Designing a nanobody against a streptococcal glycosyltransferase

This site on a family 2 glycosyltransferase from Streptococcus agalactiae sets greasy and aromatic side chains beside polar and charged ones. A binder has to cover the former without stranding the latter away from hydrogen-bond partners. Every structure and outcome here is computed, and none has been tested experimentally.

Target: MSDKFSNKISVIVPLYNVEKYIINCISSLTNQTYQNIEIILIDDGSTDNSGRICKKLAQEDHRIIYLRKENGGVSSARNLGLQYATGSYIGFVDSDDYISKTMYENLLKRLLETNADIAETDFALIDNRFTKKRGKRYRKF

Starting nanobody: QVQLVESGGGLVQPGRSLRLSCAASGYTFSNYAYAWYRQAPGKQRELVASIGPKGGTVYADSVKGRFTISRDNGKNTVYLQMNSLKPEDTAVYYCNVFGSGYWGQGTQVTVSS

The two are predicted to dock like this:
Amino acid sequence: MSDKFSNKISVIVPLYNVEKYIINCISSLTNQTYQNIEIILIDDGSTDNSGRICKKLAQEDHRIIYLRKENGGVSSARNLGLQYATGSYIGFVDSDDYISKTMYENLLKRLLETNADIAETDFALIDNRFTKKRGKRYRKF
Amino acid sequence: QVQLVESGGGLVQPGRSLRLSCAASGYTFSNYAYAWYRQAPGKQRELVASIGPKGGTVYADSVKGRFTISRDNGKNTVYLQMNSLKPEDTAVYYCNVFGSGYWGQGTQVTVSS
């Protein structure tokens, strides 16, 4: 018997020189009410403390995967993240943003309730820009 | 639950090759990313290579061009082909389900003349 909240979400976070923001971003992901996530941090060749911070955070939470590549731009970082994603659902989060505590629980619940005939792709995209399109950031508590 | 058993380590001369195998037991092998780590005496464990479920790979700079990670989903096995071995490659090599607490027991690789 499958739990409708058991599906894994792979959250891909491209990052480049974001030492000032990355802790808040990752904390908003590790503190999600939906626990069945993996957090894939793709360091696009940072030269600041971003990499050191991310490695430390990955040591503290096993759901965090940190990978470093030579700088190639955000699309190349997203593409590498997709090669590592293990979840049925994909989310992209900007490394200088953060999300509300219940965002993925609510998005996945809504997706499952309204998309019972989900397409036959290898994954479903869960886009964090949903909160930005409403003109008010959902990350406020 | 995934169990990981490494094999293929040993004592070899510099310049030679070894192939490490990591046999995973579990019905979800194809859904995971895997990594090889190594730890030399007195040093921190370091990532050597990783492979995603869709075939993406990342290598440590010290092994690029010499080591190749691969996976065989039919055999539930991850491989590390190690060519042009150097004394600096001497370590215990561990297989890991990447992003998890699941580790093998390790296999010793010693490169010495």
């Amino acid at each position: 018997m499958s739990d409708k909240f058991s599906n894994k979400i792979s959250v891909i976070v491209p990052l480049y020189n974001v030492e000032k923001y990355i802790i808040n971003c990752i904390s908003s992901l590790t503190n999600q009410t939906y626990q069945n996530i993996e957090i894939i941090l793709i360091d696009d060749g940072s030269t600041d403390n971003s990499g050191r911070i991310c490695k430390k955070l990955a040591q503290e939470d096993h759901r965090i995967i940190y990978l470093r590549k030579e700088n190639g731009g955000v699309s190349s970082a997203r593409n590498l993240g997709l090669q590592y994603a293990t979840g049925s659902y994909i989310g992209f989060v900007d490394s200088d943003d953060y999300i509300s505590k219940t965002m993925y629980e609510n998005l996945l619940k809504r997706l499952l309730e309204t998309n019972a005939d989900i397409a036959e792709t290898d994954f479903a995209l869960i886009d964090n820009r949903f909160t930005k399109k409403r003109g008010k950031r959902y990350r406020k508590f | 639950q995934v169990q990981l058993v490494e094999s293929g380590g040993g004592l070899v001369q510099p310049g030679r090759s070894l192939r490490l195998s990591c046999a995973a037991s579990g019905y979800t092998f194809s859904n995971y990313a895997y990594a090889w780590y190594r730890q030399a005496p007195g040093k921190q464990r370091e990532l050597v290579a990783s492979i995603g479920p869709k075939g993406g790979t990342v290598y440590a700079d010290s092994v690029k061009g010499r080591f190749t990670i691969s996976r065989d989903n039919g055999k539930n096995t991850v491989y590390l082909q190690m060519n042009s071995l150097k004394p600096e490659d001497t370590a215990v090599y561990y297989c890991n389900v990447f992003g998890s607490g699941y580790w093998g027991q390790g296999t010793q690789v010693t490169v010495s003349s």

Both chains are numbered sequentially, with no antibody scheme. At the start, the binder's CDR2 loop gathers around target Q83 and Y84, while F98 in CDR3 rests on target I65, L67 and Y84. Each candidate edits the binder and is compared with its parent, the best design so far.

1. Is V58Y with G101E expected to enhance or reduce affinity? Prediction: reduce it sharply, so the parent stays. In CDR2, V58 nestles against target L67, L80 and Y84, while CDR3's G101 has no steady contact. The candidate cannot be placed reliably. Tyrosine may be too large for valine's niche, though the added charge could also matter.

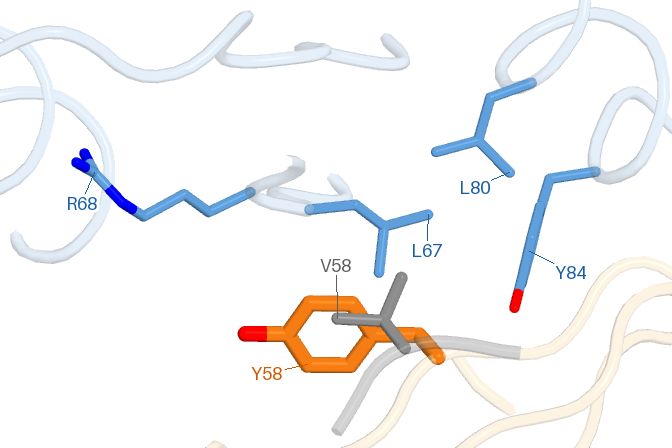
V58Y near target L67, L80 and Y84, with the old side chain gray, the new one orange and target residues blue. In every panel, a dashed line is a polar contact in that particular model; the text goes by what most predictions agree on, which may be fewer bonds.

2. True or false: N31S, A33Y and G52K would boost affinity. Prediction: false; it plummets, and the edits are dropped. CDR1's N31 and A33 graze target T86, and A33 and G52 graze target Y84. No dependable binding mode emerges, perhaps because two large side chains replace tiny ones beside that ring.

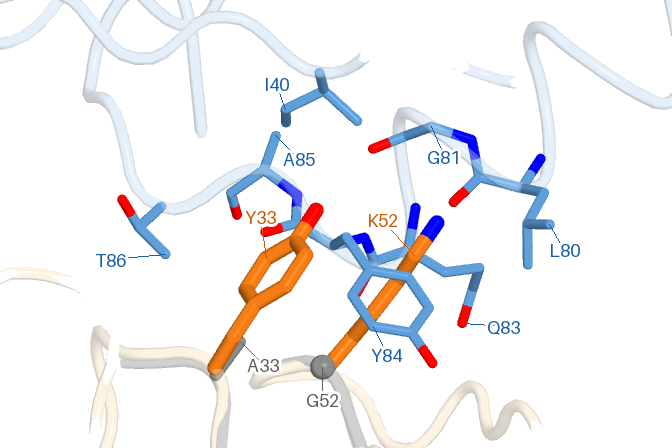
A33Y and G52K overlaid on the parent's pose, near target Q83, Y84 and T86.

3. Will the target be bound less tightly after G52E and S100N? Prediction: yes, far less, so the parent stands. G52 lies by target Q83 and Y84, and CDR3's S100 brushes target H62. The new arrangement is uncertain. Since both charges have now fared badly at 52, crowding is a plausible cause, though neither edit is tested alone.

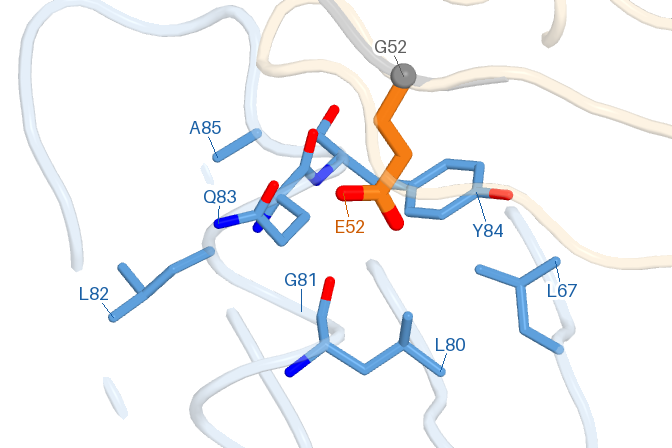
G52E overlaid on the parent's pose, near target L80, Q83 and Y84.

4. Is N31G with I51V expected to enhance or reduce affinity? Prediction: enhance it, making this the new parent. Both side chains shrink, yet position 31 still skims target T86, and 51, in CDR2, still skims target Y84. The contacts do not explain the gain.

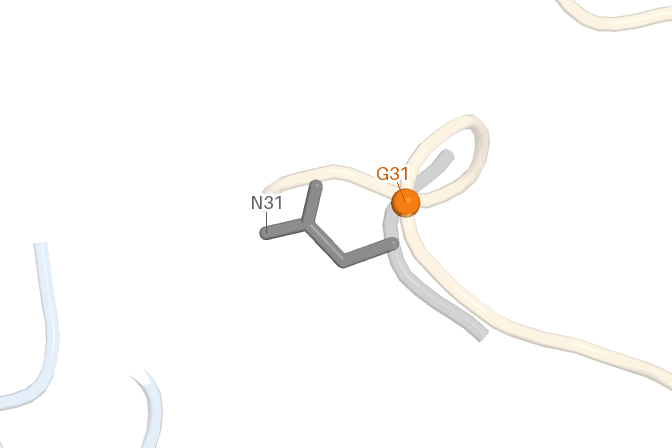
N31G, with no target residue near enough to draw.

5. True or false: K54R, F98L and G101N would boost affinity. Prediction: true, and all three are kept. In CDR2, R54 retains lysine's contacts with target Q83 and salt bridge to target D122. It adds packing on target F123 and a hydrogen bond to the target's A85 backbone, as suits arginine's broad, donor-rich tip. L98 gives up target L67 but keeps I65 and Y84, and N101 only grazes target H62. No single edit can claim the credit.

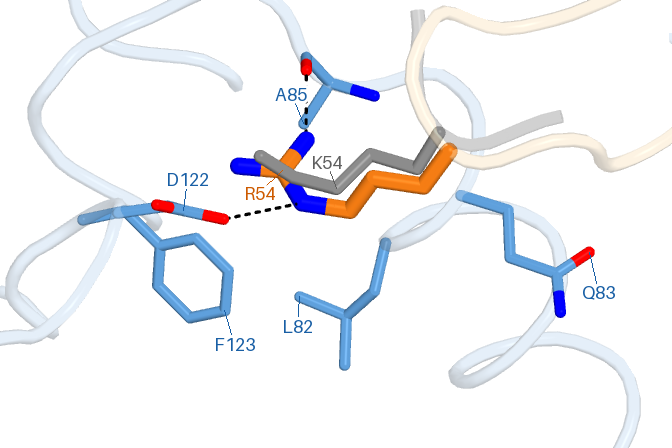
K54R among target Q83, A85, D122 and F123.

6. Will the target be bound less tightly after G55N and S100H? Prediction: no, about equally tightly, and the parent stays. Before and after, CDR2's position 55 merely brushes target Q83, and 100 brushes target H62. The larger polar side chains seem to fit without finding partners.

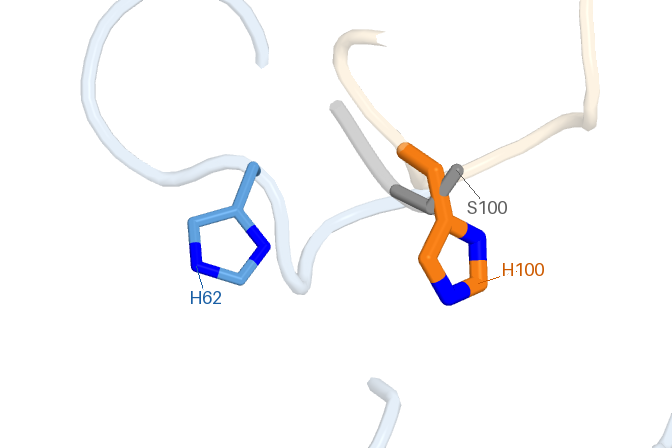
S100H beside target H62.

7. Are Y32F, R54T and N101Q expected to enhance or reduce affinity? Prediction: neither, so they are not adopted. CDR1's position 32 still rests on target F5. T54 hydrogen-bonds to the target's Q83 backbone but loses arginine's packing, A85 bond and salt bridge, while Q101 now leans on target H62. Gains may offset losses, or arginine's extra contacts may be worth little.

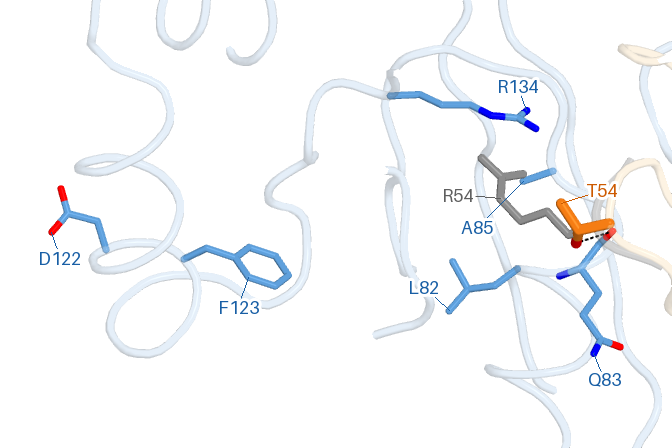
R54T near target Q83, A85, D122 and F123.

8. True or false: S50A, V58G and S100L would boost affinity. Prediction: false; it falls steeply, and the parent remains. In the parent, CDR2's S50 and V58 both pack against and hydrogen-bond to target Y84. The edits remove a hydroxyl and a greasy side chain there, and put leucine near target H62. No trustworthy pose results, possibly because the hold on Y84 weakens.

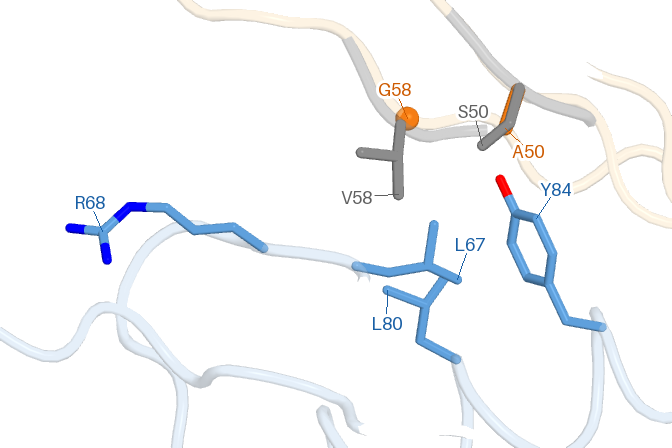
V58G and S50A overlaid on the parent's pose, near target L67, L80 and Y84.

9. Will the target be bound less tightly after Y32N, T57M and G99S? Prediction: no, more tightly, and this becomes the parent. CDR3's G99 only skimmed the surface, whereas S99 hydrogen-bonds to target E38 and packs against target R63 and I65. Neighbouring S100 gains a backbone-to-backbone bond with target H62. N32 trades target F5 for a light touch on T86, and CDR2's position 57 still grazes target L80 and Y84. A hydroxyl meeting a carboxylate is an attractive explanation, but the edit is not isolated.

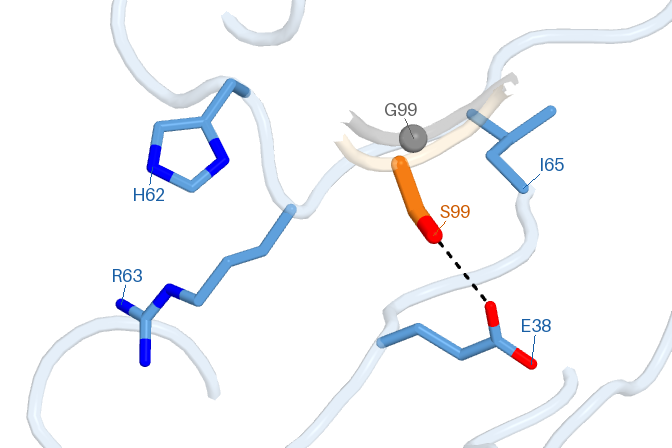
G99S among target E38, H62, R63 and I65.

10. Are G52I, M57E and S100A expected to enhance or reduce affinity? Prediction: reduce it greatly, and they are discarded. With no reliable pose, the causes are inferred. Isoleucine may crowd target Q83 and Y84, as other replacements for G52 might. Glutamate also brings charge toward greasy target L80, and alanine alters the residue bonded to target H62.

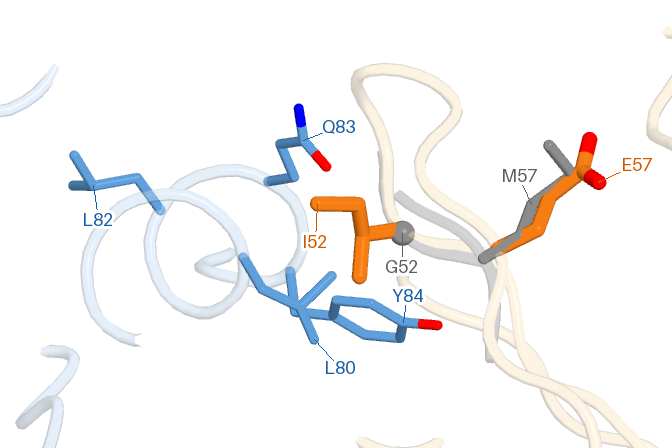
G52I and M57E overlaid on the parent's pose, near target L80, Q83 and Y84.

11. True or false: G56L and S100I would boost affinity. Prediction: false; it drops heavily, and the parent is kept. The backbone of CDR2's G56 hydrogen-bonds to target Q83 and Y84, and that of S100 to target H62. The model cannot settle on a placement. Bulky side chains may disturb either close backbone approach.

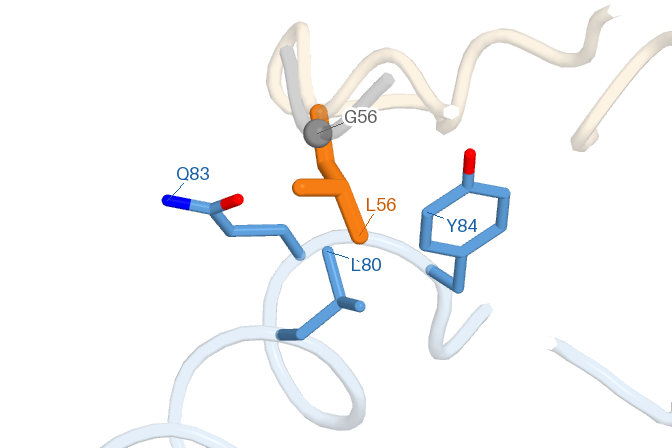
G56L overlaid on the parent's pose, near target L80, Q83 and Y84.

12. Will the target be bound less tightly after V51F and R54F? Prediction: yes, much less, so neither is kept. V51 grazes target Y84. In this parent, R54 hydrogen-bonds to the target's backbone at L82, Q83 and A85, without the earlier salt bridge. The candidate's pose is unresolved, but phenylalanine's ring offers no donors at 54 and may overfill 51.

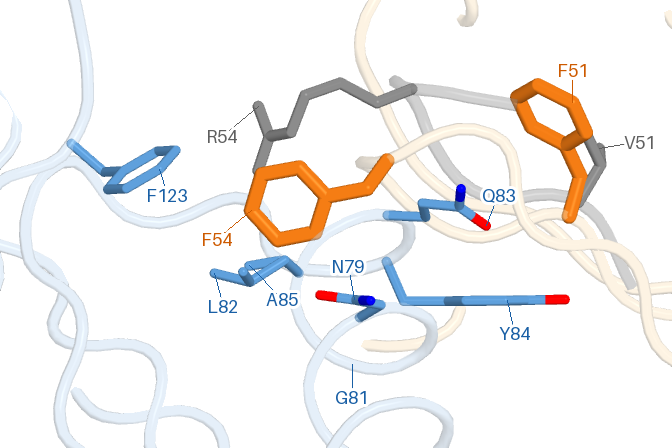
R54F and V51F overlaid on the parent's pose, near target L82, Q83, Y84 and A85.

13. Are P53S, R54Y and S100G expected to enhance or reduce affinity? Prediction: reduce it greatly, leaving the parent in place. CDR2's P53 packed on target Y84 and T86; serine instead bonds to the target's backbone at Q83 and A85. Y54 keeps target Q83 but loses the L82 and A85 bonds, and G100 loses the bond to target H62. V58 also slips off target Y84, and S99 off target R63. The new polar contacts apparently cannot repay these losses.

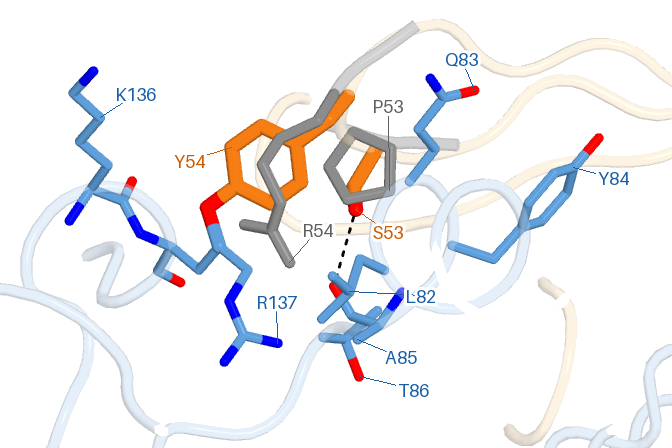
R54Y and P53S near target L82, Q83, Y84, A85 and T86.

14. True or false: G55A and S100A would boost affinity. Prediction: false; it goes down, and the parent stays. Position 55 still brushes target Q83, but A100 loses the backbone bond to target H62, and S99 stops packing on target R63. Alanine has the same backbone groups as serine, so a shift in the loop may be responsible.

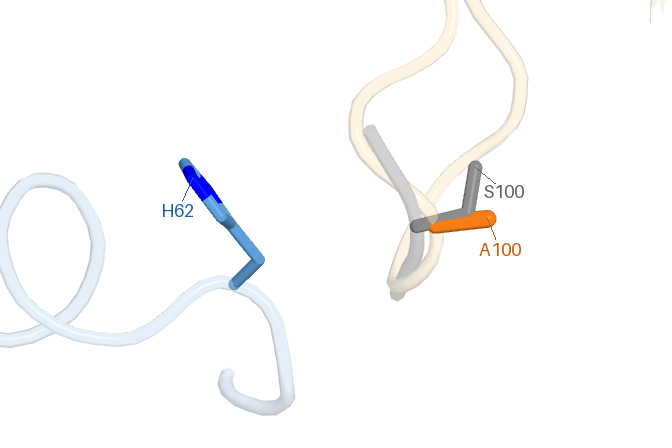
S100A beside target H62.

15. Will the target be bound less tightly after G55L, S99D and N101Q? Prediction: yes, far less, and the edits are set aside. L55 only grazes target Q83. D99 keeps target I65 and bonds to the target's Y66 backbone, but loses E38 and R63, perhaps because the two carboxylates repel. S100 and Q101 both lose their hold on target H62, and S50 stops packing on target Y84, although A33 begins to.

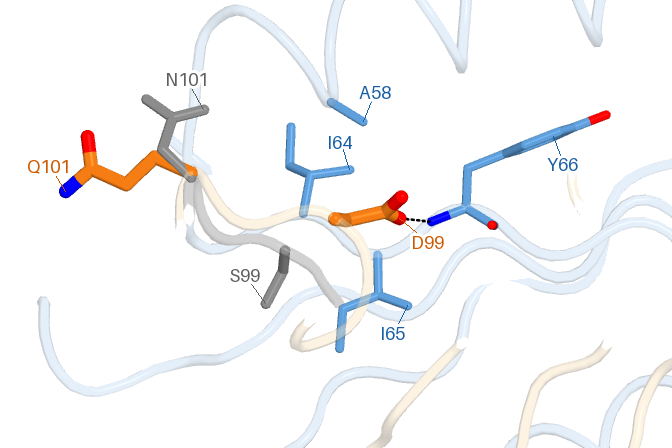
S99D and N101Q, with the parent overlaid on the new pose, near target A58, I64, I65 and Y66.

The best design is candidate 9, carrying N31G, Y32N, I51V, K54R, T57M, F98L, G99S and G101N. It is predicted to bind far better than the start, with a confidently modelled interface.

Final nanobody: QVQLVESGGGLVQPGRSLRLSCAASGYTFSGNAYAWYRQAPGKQRELVASVGPRGGMVYADSVKGRFTISRDNGKNTVYLQMNSLKPEDTAVYYCNVLSSNYWGQGTQVTVSS

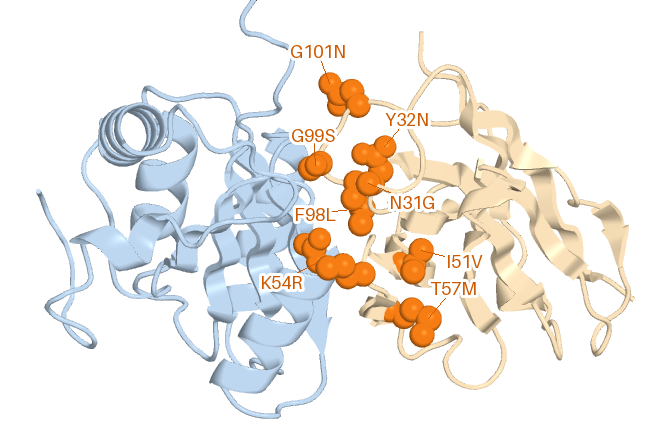
The final complex, with the target pale blue, the binder pale orange and side chains changed from the start as orange spheres.

The predictions favor a compact CDR2 wrapped around target Q83 and Y84: a small hydroxyl at 50, proline at 53, glycines at 52 and 56, and a modest hydrophobe at 58. Position 54 suits arginine, which reaches the target's backbone, though threonine appears tolerable. In CDR3, they favor a hydrophobe at 98 against target I65 and Y84, serine at 99 facing target E38, and serine at 100 with asparagine at 101 along target H62. They disfavor bulk at 52, 56 and 58, aromatic rings at 54, acid at 99, and changes that loosen the backbone bond to target H62. Because the edits always came in groups, each single-position preference remains an inference.